# Side-chain changes in a minibinder against disks large-associated protein 4-like

The target was disks large-associated protein 4-like from Macrobrachium, possibly a single domain of it.

Target sequence: METRTKEIEQEKDGSLFLRIVEKEVTELRELINTAESDLGTFGDQVSEEVQGKVLAAIGKARLLSSQKIEQFRGLCQQNIDGPKGDEPAIIAADLAGFWDMVSIQVDNVRQLFKEVGDLKNKG

Starting minibinder sequence: SLEEKIIKYKRENPGASAKKFKKFLKQLLKEEGYISHSTELYLDFLFSDGEINIEAIEKMVEHVQSQ

Predicted structure:
């Protein structure tokens, strides 16, 4: 079975990583929307410290989506487009490294939402 | 190892800015023979938000050493 060789090539190109990114952005947006809704519904029933943590999680998720993820999308597009002029190529292995770094930050933000997601349970 | 030197720098410089940490890391990678265009892109990416994420830095190092 030659599947592993094909998987490596498929999983490490810009088109594949763009699809992965879109899934992650959608999930982050859902987390933001839920947290904003919970804050509007139950925010006055929790401490200012908890409200601050919810707002910080939302802010970090928005920043991640608008900076790190947008930068990564650009790198994926550069891989798809190929090098221009004398600039070095961005290859699939580079994208894998960027994604490993991005996924750490996505996981950190998800953990923040998990910690504040119990807003309605703890009051 | 690179990881040990990075951890030592963090311990010895707990107030170092992201800019200073980035400069240290770039110099370390250059000294160890890992500097390349891809590595410089990783550094710019890692520090673009002004944060120091040790886990992400360690992932970058692991990736660079595996190439």
């Amino acid at each position: 079975m030659e599947t592993r060789t094909k998987e490596i090539e498929q999983e490490k190109d810009g088109s594949l990583f763009l699809r992965i990114v879109e899934k992650e952005v959608t999930e982050l947006r859902e987390l933001i929307n839920t947290a904003e809704s919970d804050l509007g519904t139950f925010g006055d029933q929790v401490s200012e410290e908890v409200q601050g943590k919810v707002l910080a999680a939302i802010g970090k998720a928005r920043l991640l989506s608008s900076q790190k993820i947008e930068q990564f999308r650009g790198l994926c597009q550069q891989n798809i487009d190929g090098p221009k002029g004398d600039e070095p190529a961005i290859i699939a292995a580079d994208l894998a490294g960027f994604w490993d770094m991005v996924s750490i930050q996505v996981d950190n933000v998800r953990q923040l939402f998990k910690e504040v997601g119990d807003l309605k349970n703890k009051g | 190892s690179l990881e040990e030197k990075i951890i030592k720098y963090k311990r010895e410089n707990p107030g170092a800015s992201a800019k200073k940490f980035k400069k240290f890391l770039k110099q370390l990678l250059k000294e160890e023979g890992y500097i390349s265009h891809s590595t410089e892109l990783y550094l710019d990416f890692l520090f673009s938000d002004g944060e120091i994420n040790i886990e992400a830095i360690e992932k970058m190092v692991e990736h660079v050493q595996s190439q």

All structures and binding effects described here, however plausible, were computed rather than measured.

## Round 1: Y42L, F47I and D49W

Together, Y42L, F47I and D49W gave a large predicted loss. In binder helix 3, Tyr42 had hydrogen-bonded to the backbone of target Asp94 and packed against Asp94, Gly97, Phe98 and Met101. Binder Phe47 had only grazed target Lys68, with which the binder's loop residue Asp49 formed a salt bridge. The variant could not be placed reliably, and no single change could be blamed. The starting design remained the template.

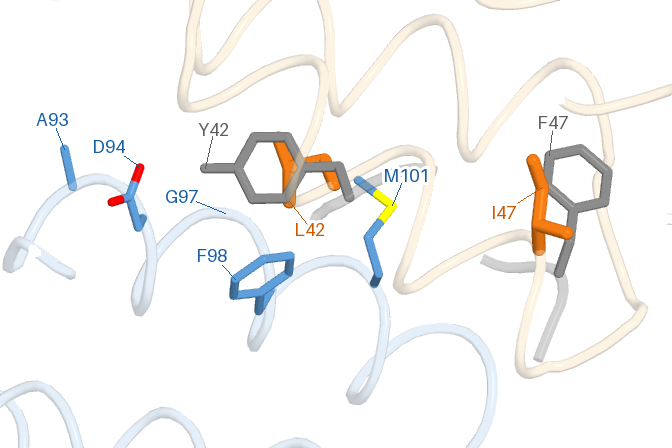
Y42L and F47I near target Asp94, Phe98 and Met101, with old side chains gray, new ones orange and target residues blue. Here and below, any dashes link polar atoms that lie close in one sampled model; the text follows the consensus of the predictions, so the two can differ.

## Round 2: K59F

The K59F variant was inferior to the template by the score. Lys59, in binder helix 4, had rested against target Ile104, whereas the phenylalanine variant had no dependable binding mode. A rigid, uncharged ring may be ill suited to a site near the target's acidic Asp100.

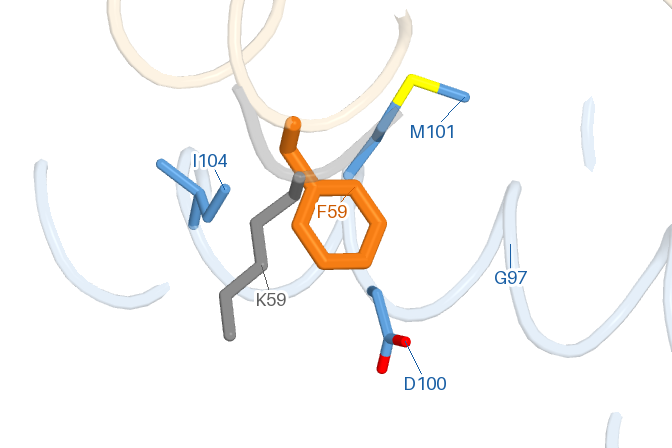
K59F beside target Asp100, Met101 and Ile104.

## Round 3: D49R

D49R produced a large predicted loss. Arginine replaced the binder's salt-bridge partner for target Lys68 with a like charge, and the modelled complex became uncertain. Since the tryptophan variant in round 1 had also removed this acid, loss of the ion pair may have contributed to both results.

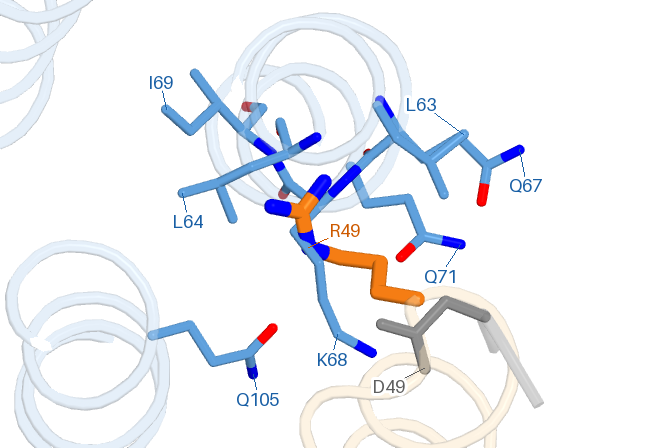
D49R laid onto the earlier design's pose, near target Gln67, Lys68 and Gln71.

## Round 4: A56V

A56V was superior by the score and became the template. In binder helix 4, Ala56 had packed against target Met101; valine kept that contact and also reached Gln105. Its two extra methyl groups probably filled space that alanine had left open.

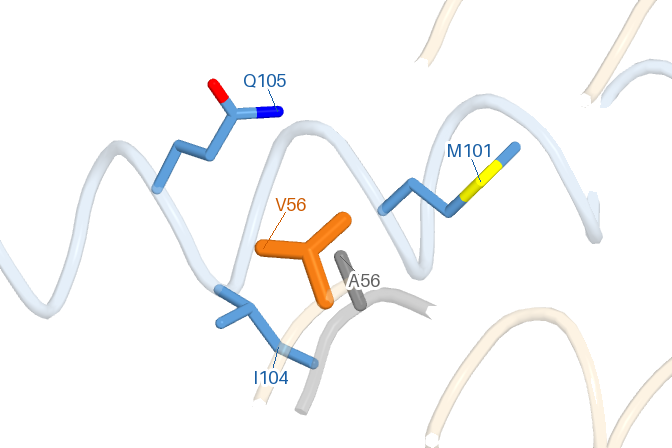
A56V with target Met101, Ile104 and Gln105.

## Round 5: N53V

N53V left the score essentially unchanged and was not kept. At this binder loop position, asparagine and valine alike merely brushed target Gln105, perhaps too lightly for polarity to matter. Binder Phe45 gained packing against target Phe72, without evident benefit.

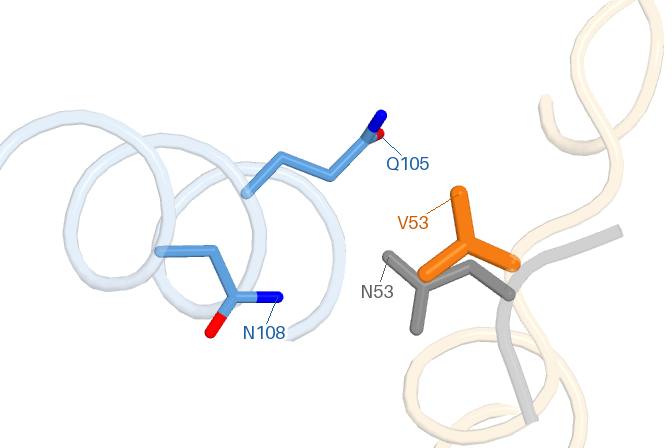
N53V near target Gln105 and Asn108.

## Round 6: H37P, E55Q and K59R

The combination of H37P, E55Q and K59R brought a predicted gain, and all three entered the template. In binder helix 3, Pro37 gave up the contact that histidine had made with target Pro88. In helix 4, Gln55 preserved glutamate's packing on target Ile104 and hydrogen bond to Asn108, while Arg59 lay against target Asp100 and Ile104 as lysine had in the template. The contacts did not explain the gain, and no change was tested alone.

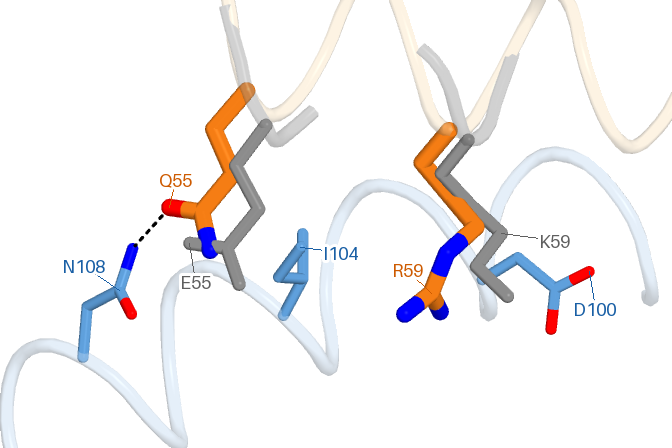
E55Q and K59R with target Asp100, Ile104 and Asn108.

## Round 7: Y42K

By the score, Y42K was inferior to the template. Binder Tyr42 had hydrogen-bonded to the backbone of target Ala93 and Asp94 and covered Asp94, Gly97, Phe98 and Met101. Lysine formed a salt bridge with Asp94 but packed only against Phe98. Neither this ion pair nor new contacts from binder Phe45, Leu46 and Val56 appeared to compensate for the missing ring and its hydrogen bonds.

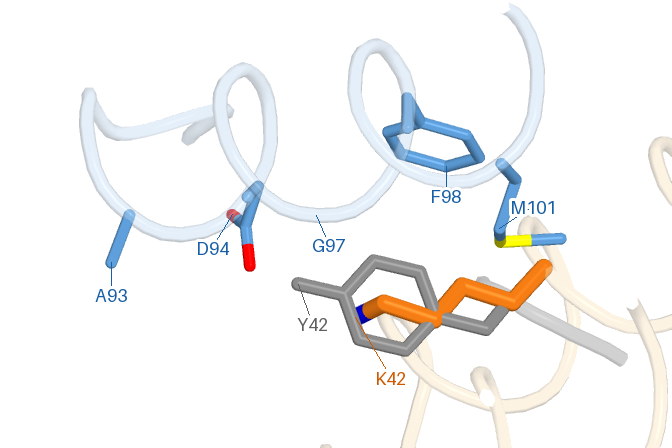
Y42K near target Asp94, Gly97, Phe98 and Met101.

## Round 8: K10R

A predicted loss followed K10R. Neither lysine nor arginine at this position in binder helix 1 made lasting contact with the target, so the interface offered no explanation.

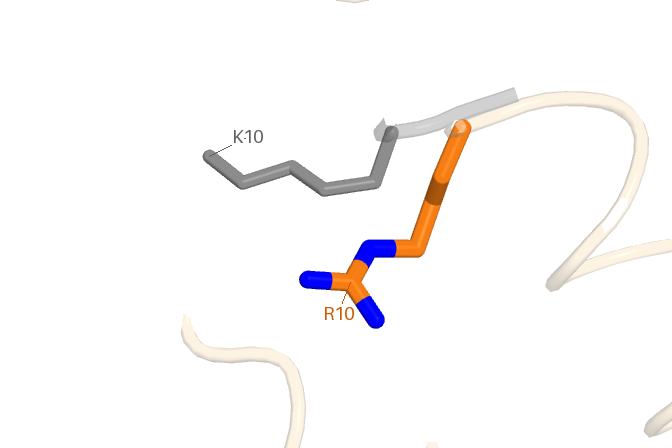
K10R, with no target residue close enough to be drawn.

## Round 9: L46Y

L46Y was far inferior by the score. Leu46, in binder helix 3, had packed against target Met101; tyrosine instead made only a backbone hydrogen bond to target Lys68. Binder Leu41 and Phe45 gained packing, but Tyr42 lost its hydrogen bonds to target Ala93 and Asp94, and Gln55 its bond to Asn108. The bulkier ring may have shifted both binder helices on the target.

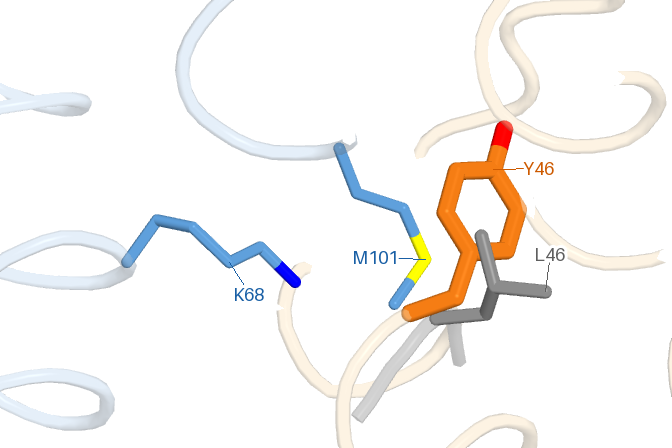
L46Y with target Lys68 and Met101.

## Round 10: M60I

With M60I, the predicted loss was large. Met60, in binder helix 4, had lain against target Met101, and the isoleucine variant yielded no trustworthy pose. A shorter side chain branched close to the backbone may have been unable to fit where flexible methionine did.

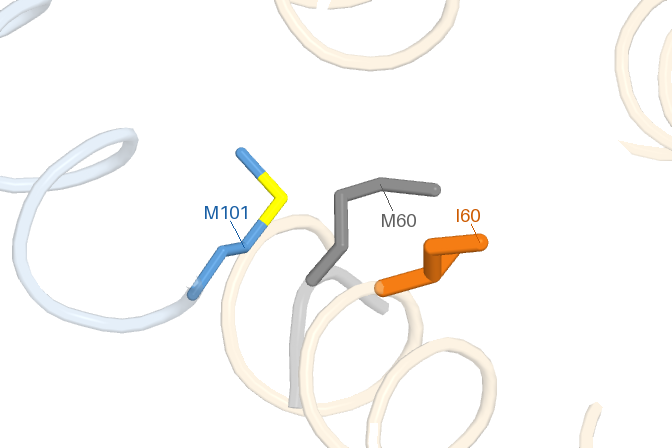
M60I laid onto the earlier design's pose, beside target Met101.

## Round 11: Y42L

On its own, Y42L was inferior by the score. Leucine still packed against target Phe98 and Met101, but lost tyrosine's backbone hydrogen bonds and its contacts with Asp94 and Gly97. Binder Phe45 also exchanged target Met101 for Phe72. Although binder Val56 reached target Ile104 and Arg59 paired with Asp100, hydrophobic packing alone seemed insufficient at position 42.

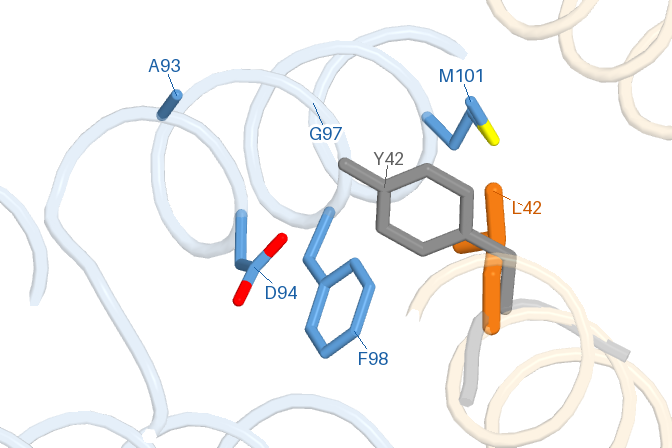
Y42L near target Asp94, Gly97, Phe98 and Met101.

## Round 12: G15N

G15N gave a predicted gain and was carried forward. This binder loop position had no persistent target contact before or after the change. An effect on the loop's own conformation was possible, but the contacts did not account for the result.

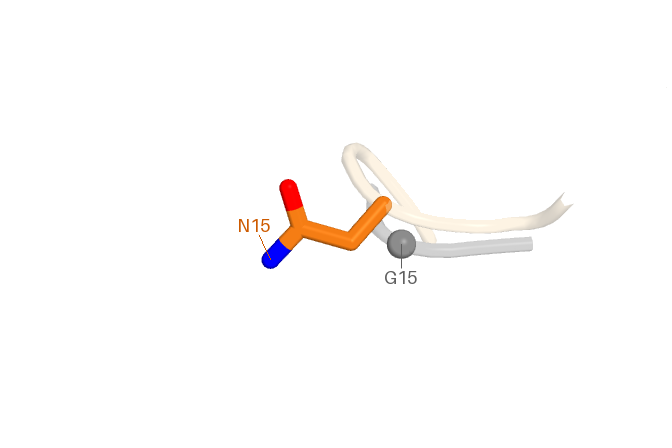
G15N, with no target residue within drawing range.

## Round 13: L41E, Y42Q and L46I

The variant carrying L41E, Y42Q and L46I, all in binder helix 3, was far inferior by the score. Glu41, like leucine, only skimmed target Phe98. Gln42 retained packing on target Phe98 and Met101 but lost the hydrogen bonds to Ala93 and Asp94. Ile46 kept target Met101 and added a backbone hydrogen bond to Lys68, while binder Phe45 lost Met101. The pattern at position 42 resembled round 11, although the changes' effects could not be separated.

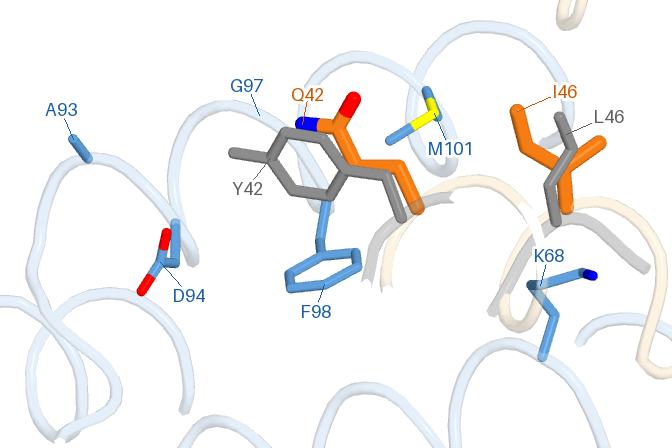
Y42Q and L46I with target Lys68, Asp94, Phe98 and Met101.

## Round 14: L46V

L46V resulted in a predicted loss. Where binder Leu46 had packed against target Met101, the shorter valine made only glancing contact with Met101 and Lys68. Binder Phe45 again traded Met101 for target Phe72. Together with round 9, this suggested that position 46 required a side chain of about leucine's size.

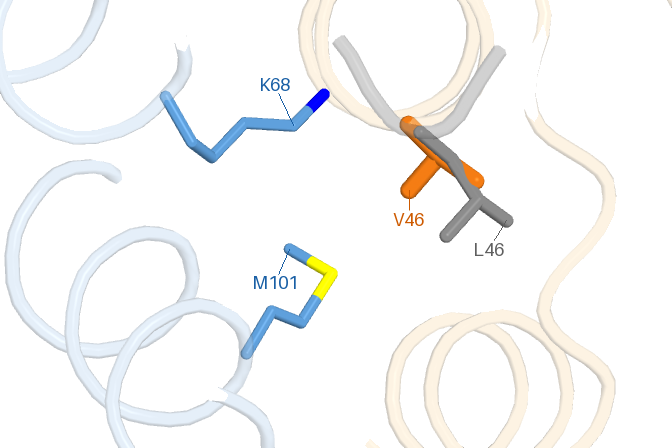
L46V beside target Lys68 and Met101.

## Round 15: S38K

S38K proved inferior by the score. Ser38, in binder helix 3, had hydrogen-bonded to target Asp94; lysine packed against that residue and formed a salt bridge with it. However, binder Tyr42 lost its packing on Asp94 and its hydrogen bonds to the target backbone. The longer side chain may have displaced tyrosine, at a cost that new packing by binder Phe45 and Val56 did not recover.

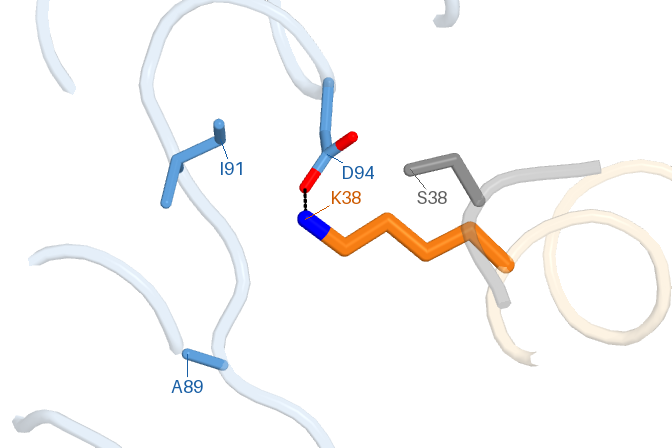
S38K near target Ala89, Ile91 and Asp94.

## Round 16: Y42K

Repeated on the template containing Asn15, Y42K gave a large predicted loss. Lysine packed against target Phe98 and Met101, but reproduced neither tyrosine's hydrogen bonds nor the salt bridge of round 7. That ion pair therefore seemed an unreliable substitute for the ring's contacts.

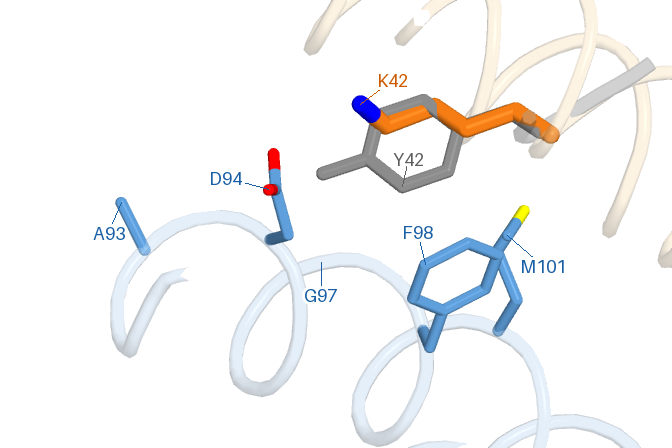
Y42K with target Asp94, Phe98 and Met101.

## Round 17: E40Q

The score placed E40Q far below the template. Although position 40 lay in binder helix 3, neither glutamate nor glutamine engaged the target steadily. The charge may have mattered within the binder, but the contacts left the loss unexplained.

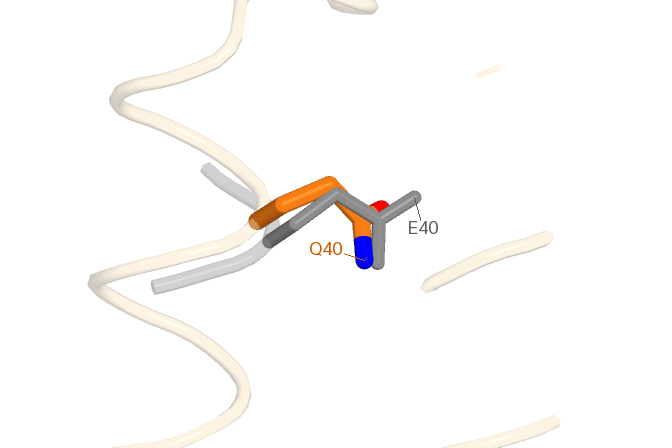
E40Q, with no target residue near enough to appear.

## Round 18: Y42H

Y42H was superior by the score and was retained. Histidine lost tyrosine's hydrogen bond to target Ala93 but kept the one to the Asp94 backbone, along with packing on Asp94, Gly97, Phe98 and Met101. Binder Leu41, Phe45 and Val56 gained packing against target Phe98, Phe72 and Ile104, respectively, though similar gains had accompanied inferior variants. Unlike leucine, lysine or glutamine, histidine offered both a flat ring and a hydrogen-bond donor, and its smaller size may have improved the fit.

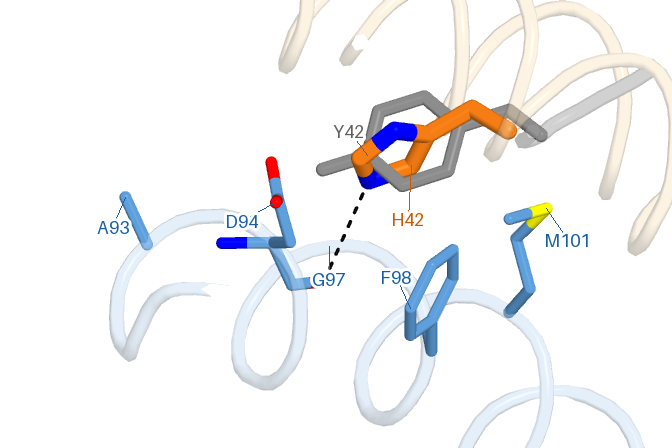
Y42H with target Ala93, Asp94, Gly97, Phe98 and Met101.

## Final design and the target's preferences

The best design carried G15N, H37P, Y42H, E55Q, A56V and K59R. It was far superior to the starting design by the score, and its interface was predicted with confidence.

Final sequence: SLEEKIIKYKRENPNASAKKFKKFLKQLLKEEGYISPSTELHLDFLFSDGEINIQVIERMVEHVQSQ

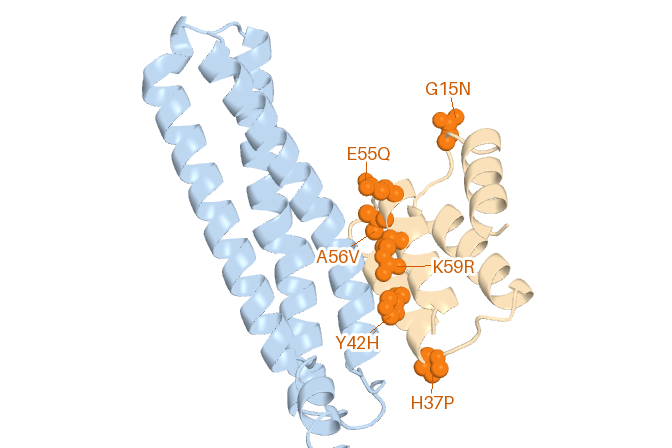
The final complex, with the target pale blue, the binder pale orange and side chains differing from the start as orange spheres.

The predictions favored close hydrophobic packing around target Met101, supplied by binder positions 42, 45, 46, 56 and 60. Position 42 did best with a hydrogen-bonding ring, histidine ahead of tyrosine. Leucine suited position 46, valine 56 and methionine 60. Binder Phe45, never varied, spanned target Lys68, Gln71, Phe72, Leu75, Phe98, Met101 and Val102, while Leu41 packed against target Pro88 and Phe98.

Polar contacts bordered this core in the final model. Binder Ser38 hydrogen-bonded to target Asp94, Ser48 to Lys68 and Gln71, Gln55 to Asn108, and His63 to the Ala93 backbone. Binder Arg59 paired with target Asp100.

The predictions argued against non-aromatic residues at binder position 42, tyrosine or valine at 46, isoleucine at 60, phenylalanine at 59 and a positive charge at 49. Lysines facing target Asp94 were also disfavored, even when they formed salt bridges. Away from the interface, the predictions favored Lys10, Asn15 and Glu40 in the binder, for reasons the contacts did not reveal.